# Reading an antibody interface with PvuIIC

PvuIIC is a bacterial transcriptional regulator. The site considered here is mostly helical, with a few loop residues, and it mixes hydrophobic side chains with charged ones.

Target sequence: MTKEEEKQILVDFASRVKQRRESLDISQEKLAGIAGLHRTYIGSLERAEKIPSLITIVKITKALQINISDLIII

Starting antibody Fv: VH: QVQLVQSGAEVKKPGASVKVSCKASGYTFTNDPINWMRQAPGQGLEWMGWITVFFDDPKYADKFQGRVTFTLDTSISTAYMELSRLRSDDTAVYYCARLEVPLMALGYWGQGTLVTVSS VL: DVVMTQSPLSLPVTLGQPASISCRSSQSLVGSTGNALLHWYLQKPGQSPQLLIYKVSNRYSGVPDRFSGSGSGTDFTLKISRVEAEDVGVYYCMQDQQVHPTFGQGTKLEIK

Numbering runs sequentially along each chain. Every structure described, and every gain, loss or neutral effect, is a computational estimate rather than a measurement. Each candidate is built from the incumbent, the best design so far, and compared with it.

## Light N35K

Suppose we introduce light N35K: what happens to binding?

Prediction: Binding stays about the same.

In CDR-L1, asparagine only grazes target D25, whereas lysine packs against it. The charges are complementary, but no salt bridge appears, and the starting design remains the incumbent.

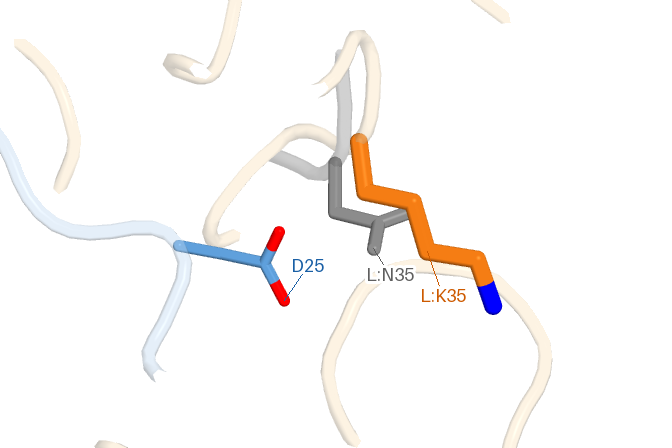
Light N35K beside target D25, with the old side chain gray, the new one orange and the target blue. Only one of the repeated predictions is pictured each time, with dashes for its possible hydrogen bonds; the text follows the consensus of the predictions, so the two can differ.

## Heavy M104I

How does heavy M104I affect binding strength?

Prediction: Binding strength decreases.

This CDR-H3 methionine lies against target I26, K30 and I34. Shorter, branched isoleucine may fit that surface less well, though the candidate has no reliable pose to confirm this. Methionine stays.

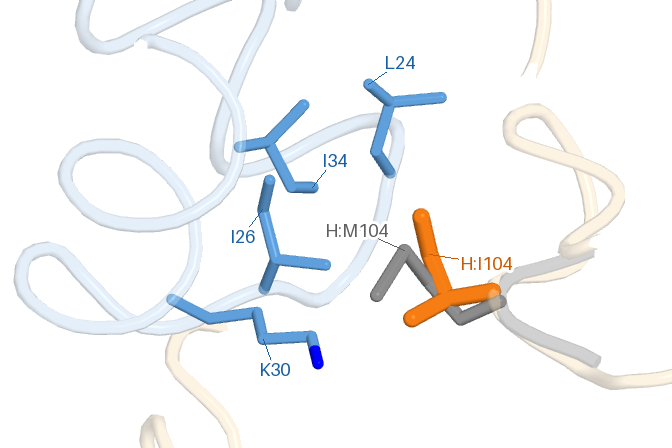
Heavy M104I with target L24, I26, K30 and I34.

## Heavy N31D

Is heavy N31D expected to increase affinity?

Prediction: No, little change is expected.

The CDR-H1 asparagine rests on target K62 and hydrogen-bonds to its backbone. Aspartate instead bonds through its own backbone to target Q65. The exchange seems even and is not kept.

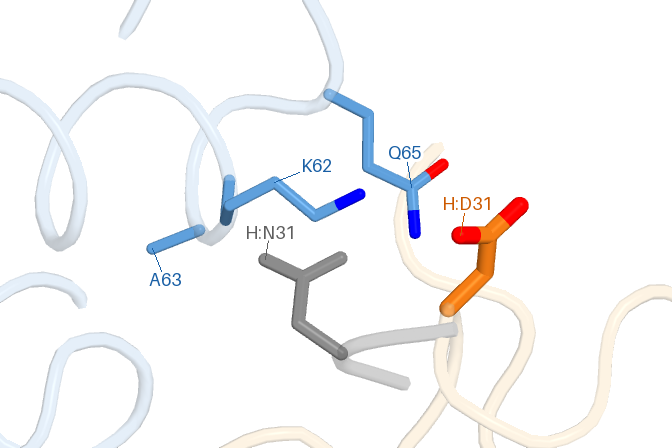
Heavy N31D with target K62, A63 and Q65.

## Light T33S

Would light T33S hurt the binder's grip?

Prediction: No, binding should hold steady.

Serine preserves this CDR-L1 position's hydroxyl and its hydrogen bond to target D25. Packing against target E22 gives way to a hydrogen bond with that residue's backbone. Threonine stays, although its methyl group looks dispensable.

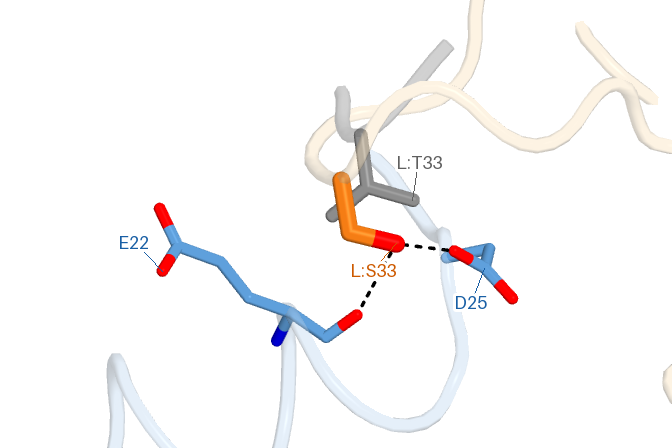
Light T33S with target E22 and D25.

## Light T33R

What happens to binding with light T33R?

Prediction: Binding stays put.

Arginine gives up threonine's contacts with target E22 and D25 and finds no lasting partner, which suggests those contacts contribute little. The incumbent stands.

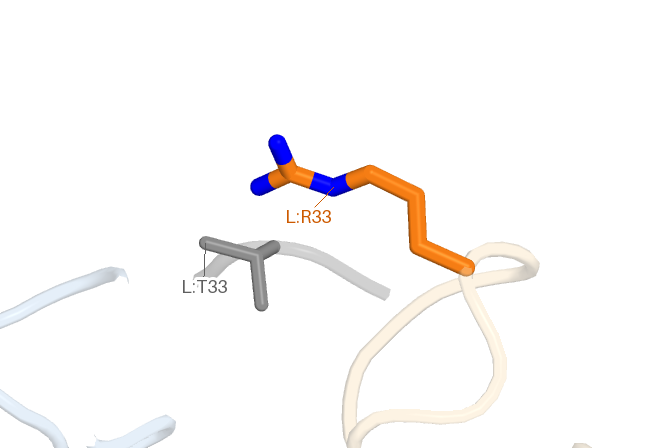
Light T33R, with the old binder overlaid on the new pose and no target residue close enough to draw.

## Heavy F55V and light N35K

What impact do heavy F55V and light N35K have together?

Prediction: Binding strength increases.

In CDR-H2, phenylalanine leans on target K59, while the smaller valine makes no steady contact. Neither does the new light-chain lysine, where asparagine brushes target D25, so the contacts leave the gain unexplained. Since light N35K alone is neutral, heavy F55V probably matters, by itself or in combination. Both replacements enter the incumbent.

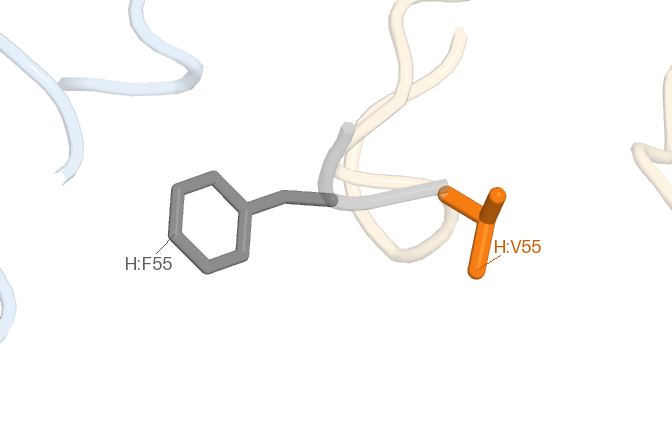
Heavy F55V, with the old binder overlaid on the new pose and no target residue within drawing range.

## Heavy T52E and heavy P102I

Should heavy T52E with heavy P102I raise affinity?

Prediction: No, a large decrease is expected.

The CDR-H2 threonine packs against target I34, and the CDR-H3 proline skims target L24 and Q65. The candidate cannot be placed with confidence. A charge beside hydrophobic I34 could be costly, as could losing proline's rigidity, but the effects cannot be separated. Neither replacement is kept.

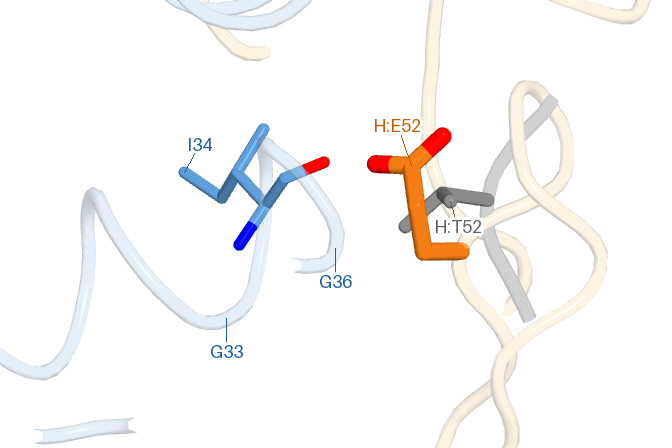
Heavy T52E with target G33, I34 and G36.

## Heavy W50Y and heavy D57E

Would heavy W50Y with heavy D57E loosen the grip?

Prediction: No, it should stay much the same.

Both sit in CDR-H2. Tryptophan covers target G33 and I34, whereas tyrosine hydrogen-bonds to the G33 backbone, perhaps offsetting the lost packing. Glutamate loses aspartate's faint touch on target G36. The incumbent is unchanged.

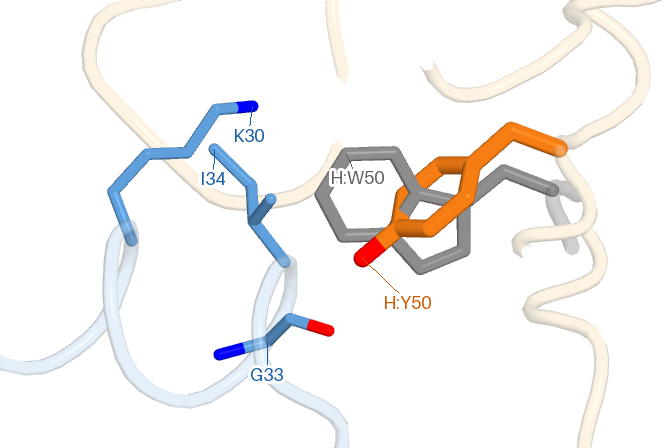
Heavy W50Y with target K30, G33 and I34.

## Heavy L103A and light T33R

Suppose we combine heavy L103A and light T33R: what follows?

Prediction: Binding hardly moves.

Neither leucine nor alanine at this CDR-H3 position engages the target steadily. Arginine now forms a salt bridge with target E22 but loses threonine's hold on target D25. Elsewhere, heavy V101 gains packing with target L24, while heavy N31 loses it with target K62 and heavy M104 with target K30 and I34. These shifts may cancel, and the pair is dropped.

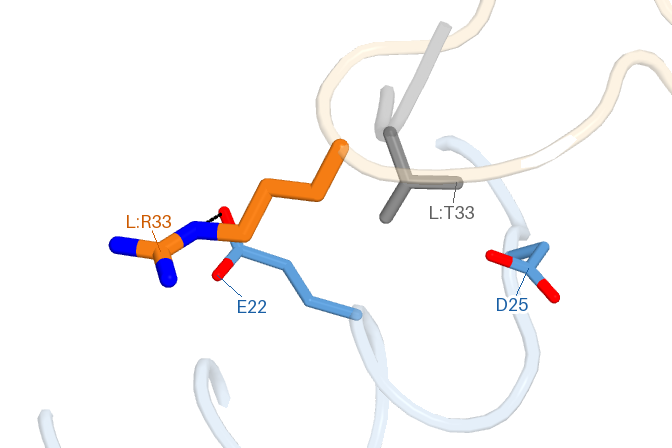
Light T33R with target E22 and D25.

## Heavy F54W

What does heavy F54W do to binding strength?

Prediction: Binding strength is essentially unaffected.

Either aromatic side chain in CDR-H2 lies against target K59 and K62. Tryptophan trades target A35 for V58, and heavy N31 stops packing against target K62. The larger ring apparently adds nothing overall, so phenylalanine stays.

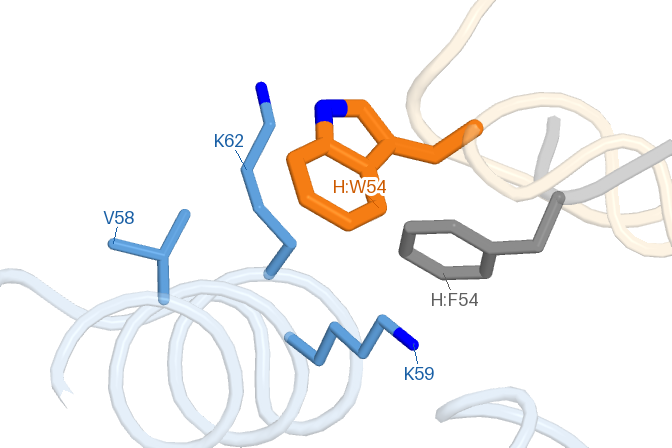
Heavy F54W with target V58, K59 and K62, the old binder overlaid on the new pose.

## Heavy D32A and heavy T52E

Are heavy D32A and heavy T52E expected to increase affinity?

Prediction: No, a steep fall is expected.

In the incumbent, the CDR-H1 aspartate hydrogen-bonds to target Q65 and the threonine meets target I34. The candidate yields no trustworthy pose and is discarded. Both pairs containing heavy T52E fare badly, casting suspicion on glutamate without isolating it.

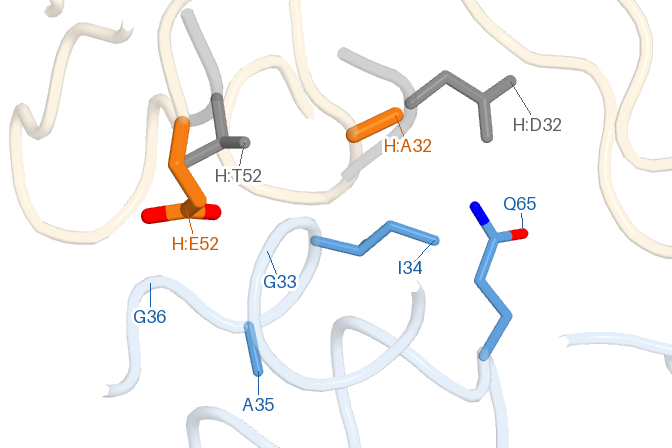
Heavy T52E and D32A with target G33, I34, A35, G36 and Q65.

## Heavy D32G

Would heavy D32G weaken the hold on the target?

Prediction: No, binding should remain level.

Glycine reduces the hydrogen bond with target Q65 to a glancing contact, and heavy N31 loses its packing against target K62. Aspartate is retained but appears inessential, adding to the suspicion around heavy T52E.

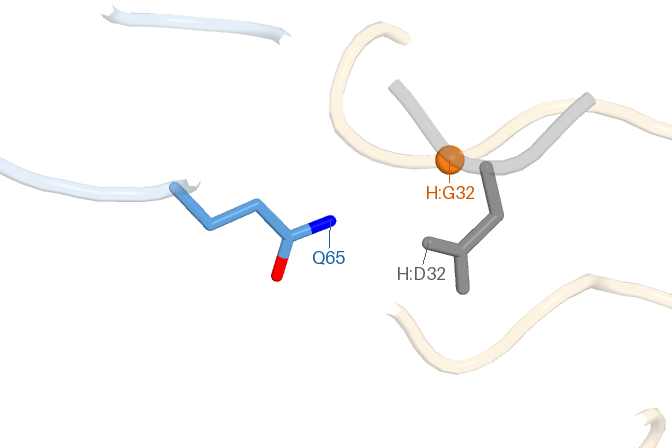
Heavy D32G with target Q65.

## Heavy V101I and light D96T

What happens if we introduce heavy V101I and light D96T?

Prediction: Binding decreases.

In CDR-H3, valine touches target I34 and Q65, while isoleucine keeps only Q65. In CDR-L3, the salt bridge to target K30 becomes a hydrogen bond from threonine's backbone. Lost charge pairing or altered packing could be responsible, and neither replacement advances.

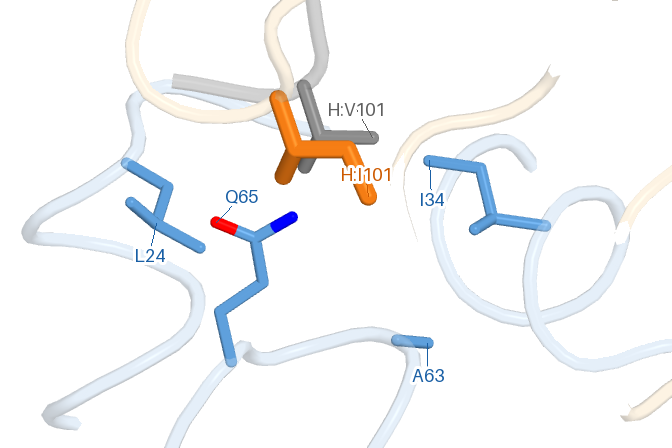
Heavy V101I with target L24, I34, A63 and Q65.

## Light P101S

How does light P101S affect binding strength?

Prediction: Binding strength increases.

This CDR-L3 proline has no stable target contact, and serine only brushes target K30. Elsewhere, heavy F54 gains target V58, heavy V55 gains target A35, and heavy N31 trades packing against target K62 for a bond from its backbone to target Q65. A more flexible loop may let the Fv settle differently. Serine joins the incumbent.

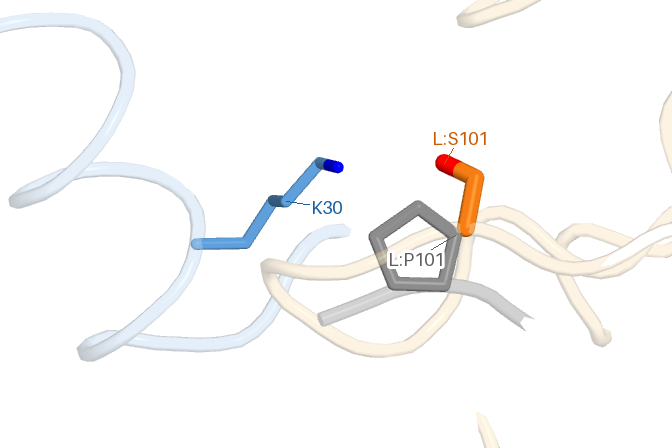
Light P101S with target K30.

## Heavy L103A

Should heavy L103A alone increase affinity?

Prediction: No, no clear change is expected.

Again, neither side chain holds the target. Heavy F54 swaps target V58 for A63, heavy V55 loses target K59, and heavy M104 loses target K30, apparently at little net cost. Leucine remains.

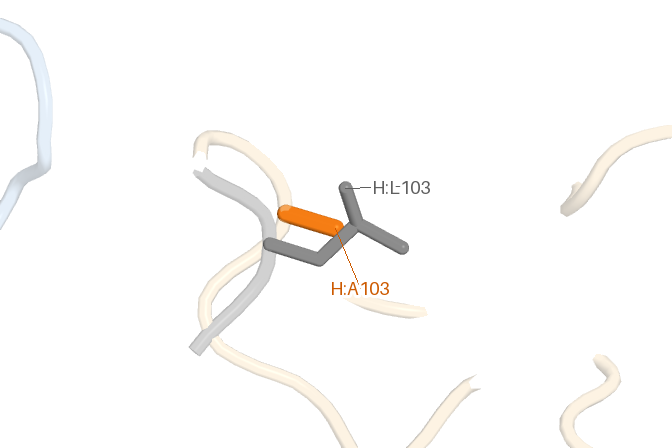
Heavy L103A, with no target residue near enough to draw.

## Heavy V101Q and light K55R

Would heavy V101Q with light K55R hurt the grip?

Prediction: Yes, it would weaken binding greatly.

Glutamine keeps valine's packing against target Q65 and adds a hydrogen bond to the backbone of target A63. In CDR-L2, arginine preserves the salt bridge to target D25 but loses lysine's packing there and its bond to the backbone of target L24. Heavy V55 also leaves target A35, and heavy M104 leaves target K30 and I34. Either larger side chain might unseat the surrounding packing, and both are dropped.

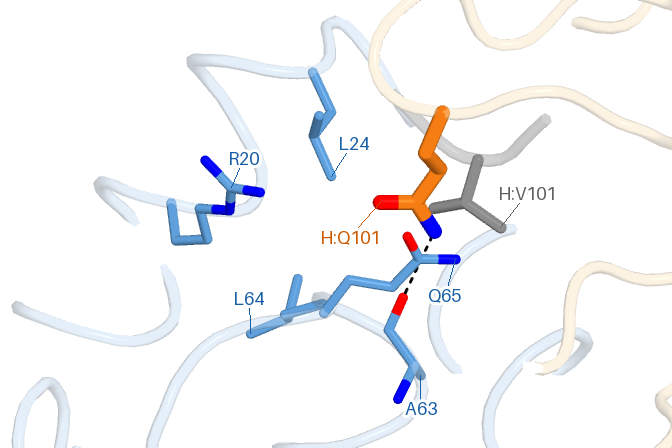
Heavy V101Q with target R20, L24, A63, L64 and Q65.

## Heavy P33V

Suppose we introduce heavy P33V: what happens to binding?

Prediction: Binding increases greatly.

The CDR-H1 proline makes no lasting contact, and valine just reaches target I34. However, heavy T52 gains a hydrogen bond to the I34 backbone, and heavy N31 packs against target K62 and Q65. Meanwhile, heavy D32, F54 and V55 lose contacts with target Q65, V58 and K59, respectively. The benefit may be indirect, with proline's removal letting neighbors seat better. Valine is carried forward.

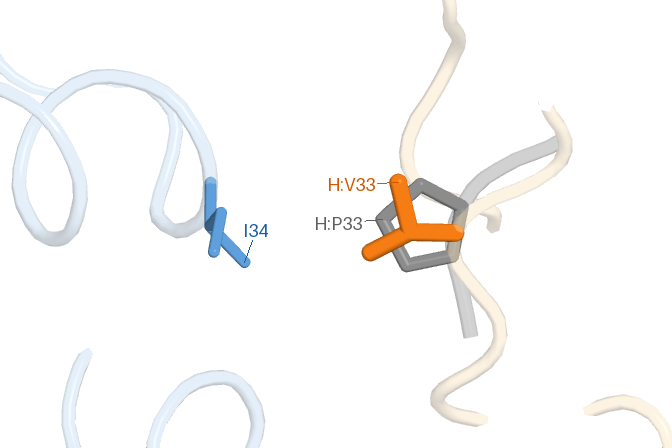
Heavy P33V with target I34.

## What does PvuIIC want from a binder?

The best design overall carries heavy P33V and F55V with light N35K and P101S. It is predicted to bind far better than the start, and its interface is modelled with confidence.

Final sequence: VH: QVQLVQSGAEVKKPGASVKVSCKASGYTFTNDVINWMRQAPGQGLEWMGWITVFVDDPKYADKFQGRVTFTLDTSISTAYMELSRLRSDDTAVYYCARLEVPLMALGYWGQGTLVTVSS VL: DVVMTQSPLSLPVTLGQPASISCRSSQSLVGSTGKALLHWYLQKPGQSPQLLIYKVSNRYSGVPDRFSGSGSGTDFTLKISRVEAEDVGVYYCMQDQQVHSTFGQGTKLEIK

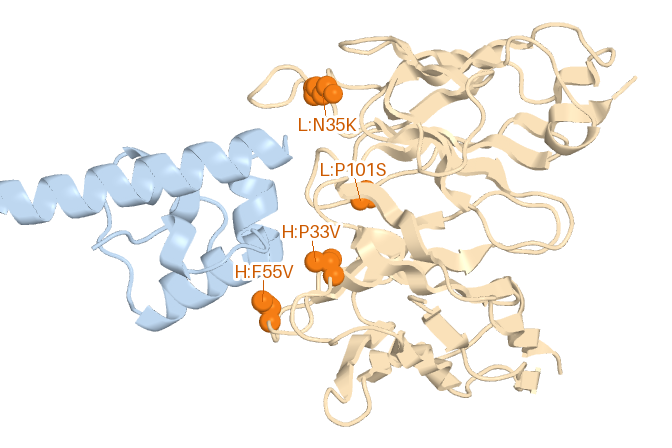
The final complex, with the target pale blue, the binder pale orange and side chains that differ from the start as orange spheres.

The predictions favor uncharged packing around target L24, I26 and I34, with flexible methionine at heavy 104, compact threonine at heavy 52 and an aromatic at heavy 50. Another aromatic at heavy 54 suits target K59 and K62, while heavy N31 and V101 meet target Q65. The favored designs also retain complementary charges: light K55 for target D25 and light D96 for target K30.

At positions with little direct contact, the predictions prefer valine at heavy 33 and serine at light 101 over proline, and valine at heavy 55 alongside light K35. Heavy 31, 32 and 103 and light 33 tolerate some variation.

They disfavor isoleucine at heavy 104. On evidence from paired replacements only, they also caution against glutamate at heavy 52, isoleucine at heavy 102, larger side chains at heavy 101 or light 55, and removing the charge at light 96.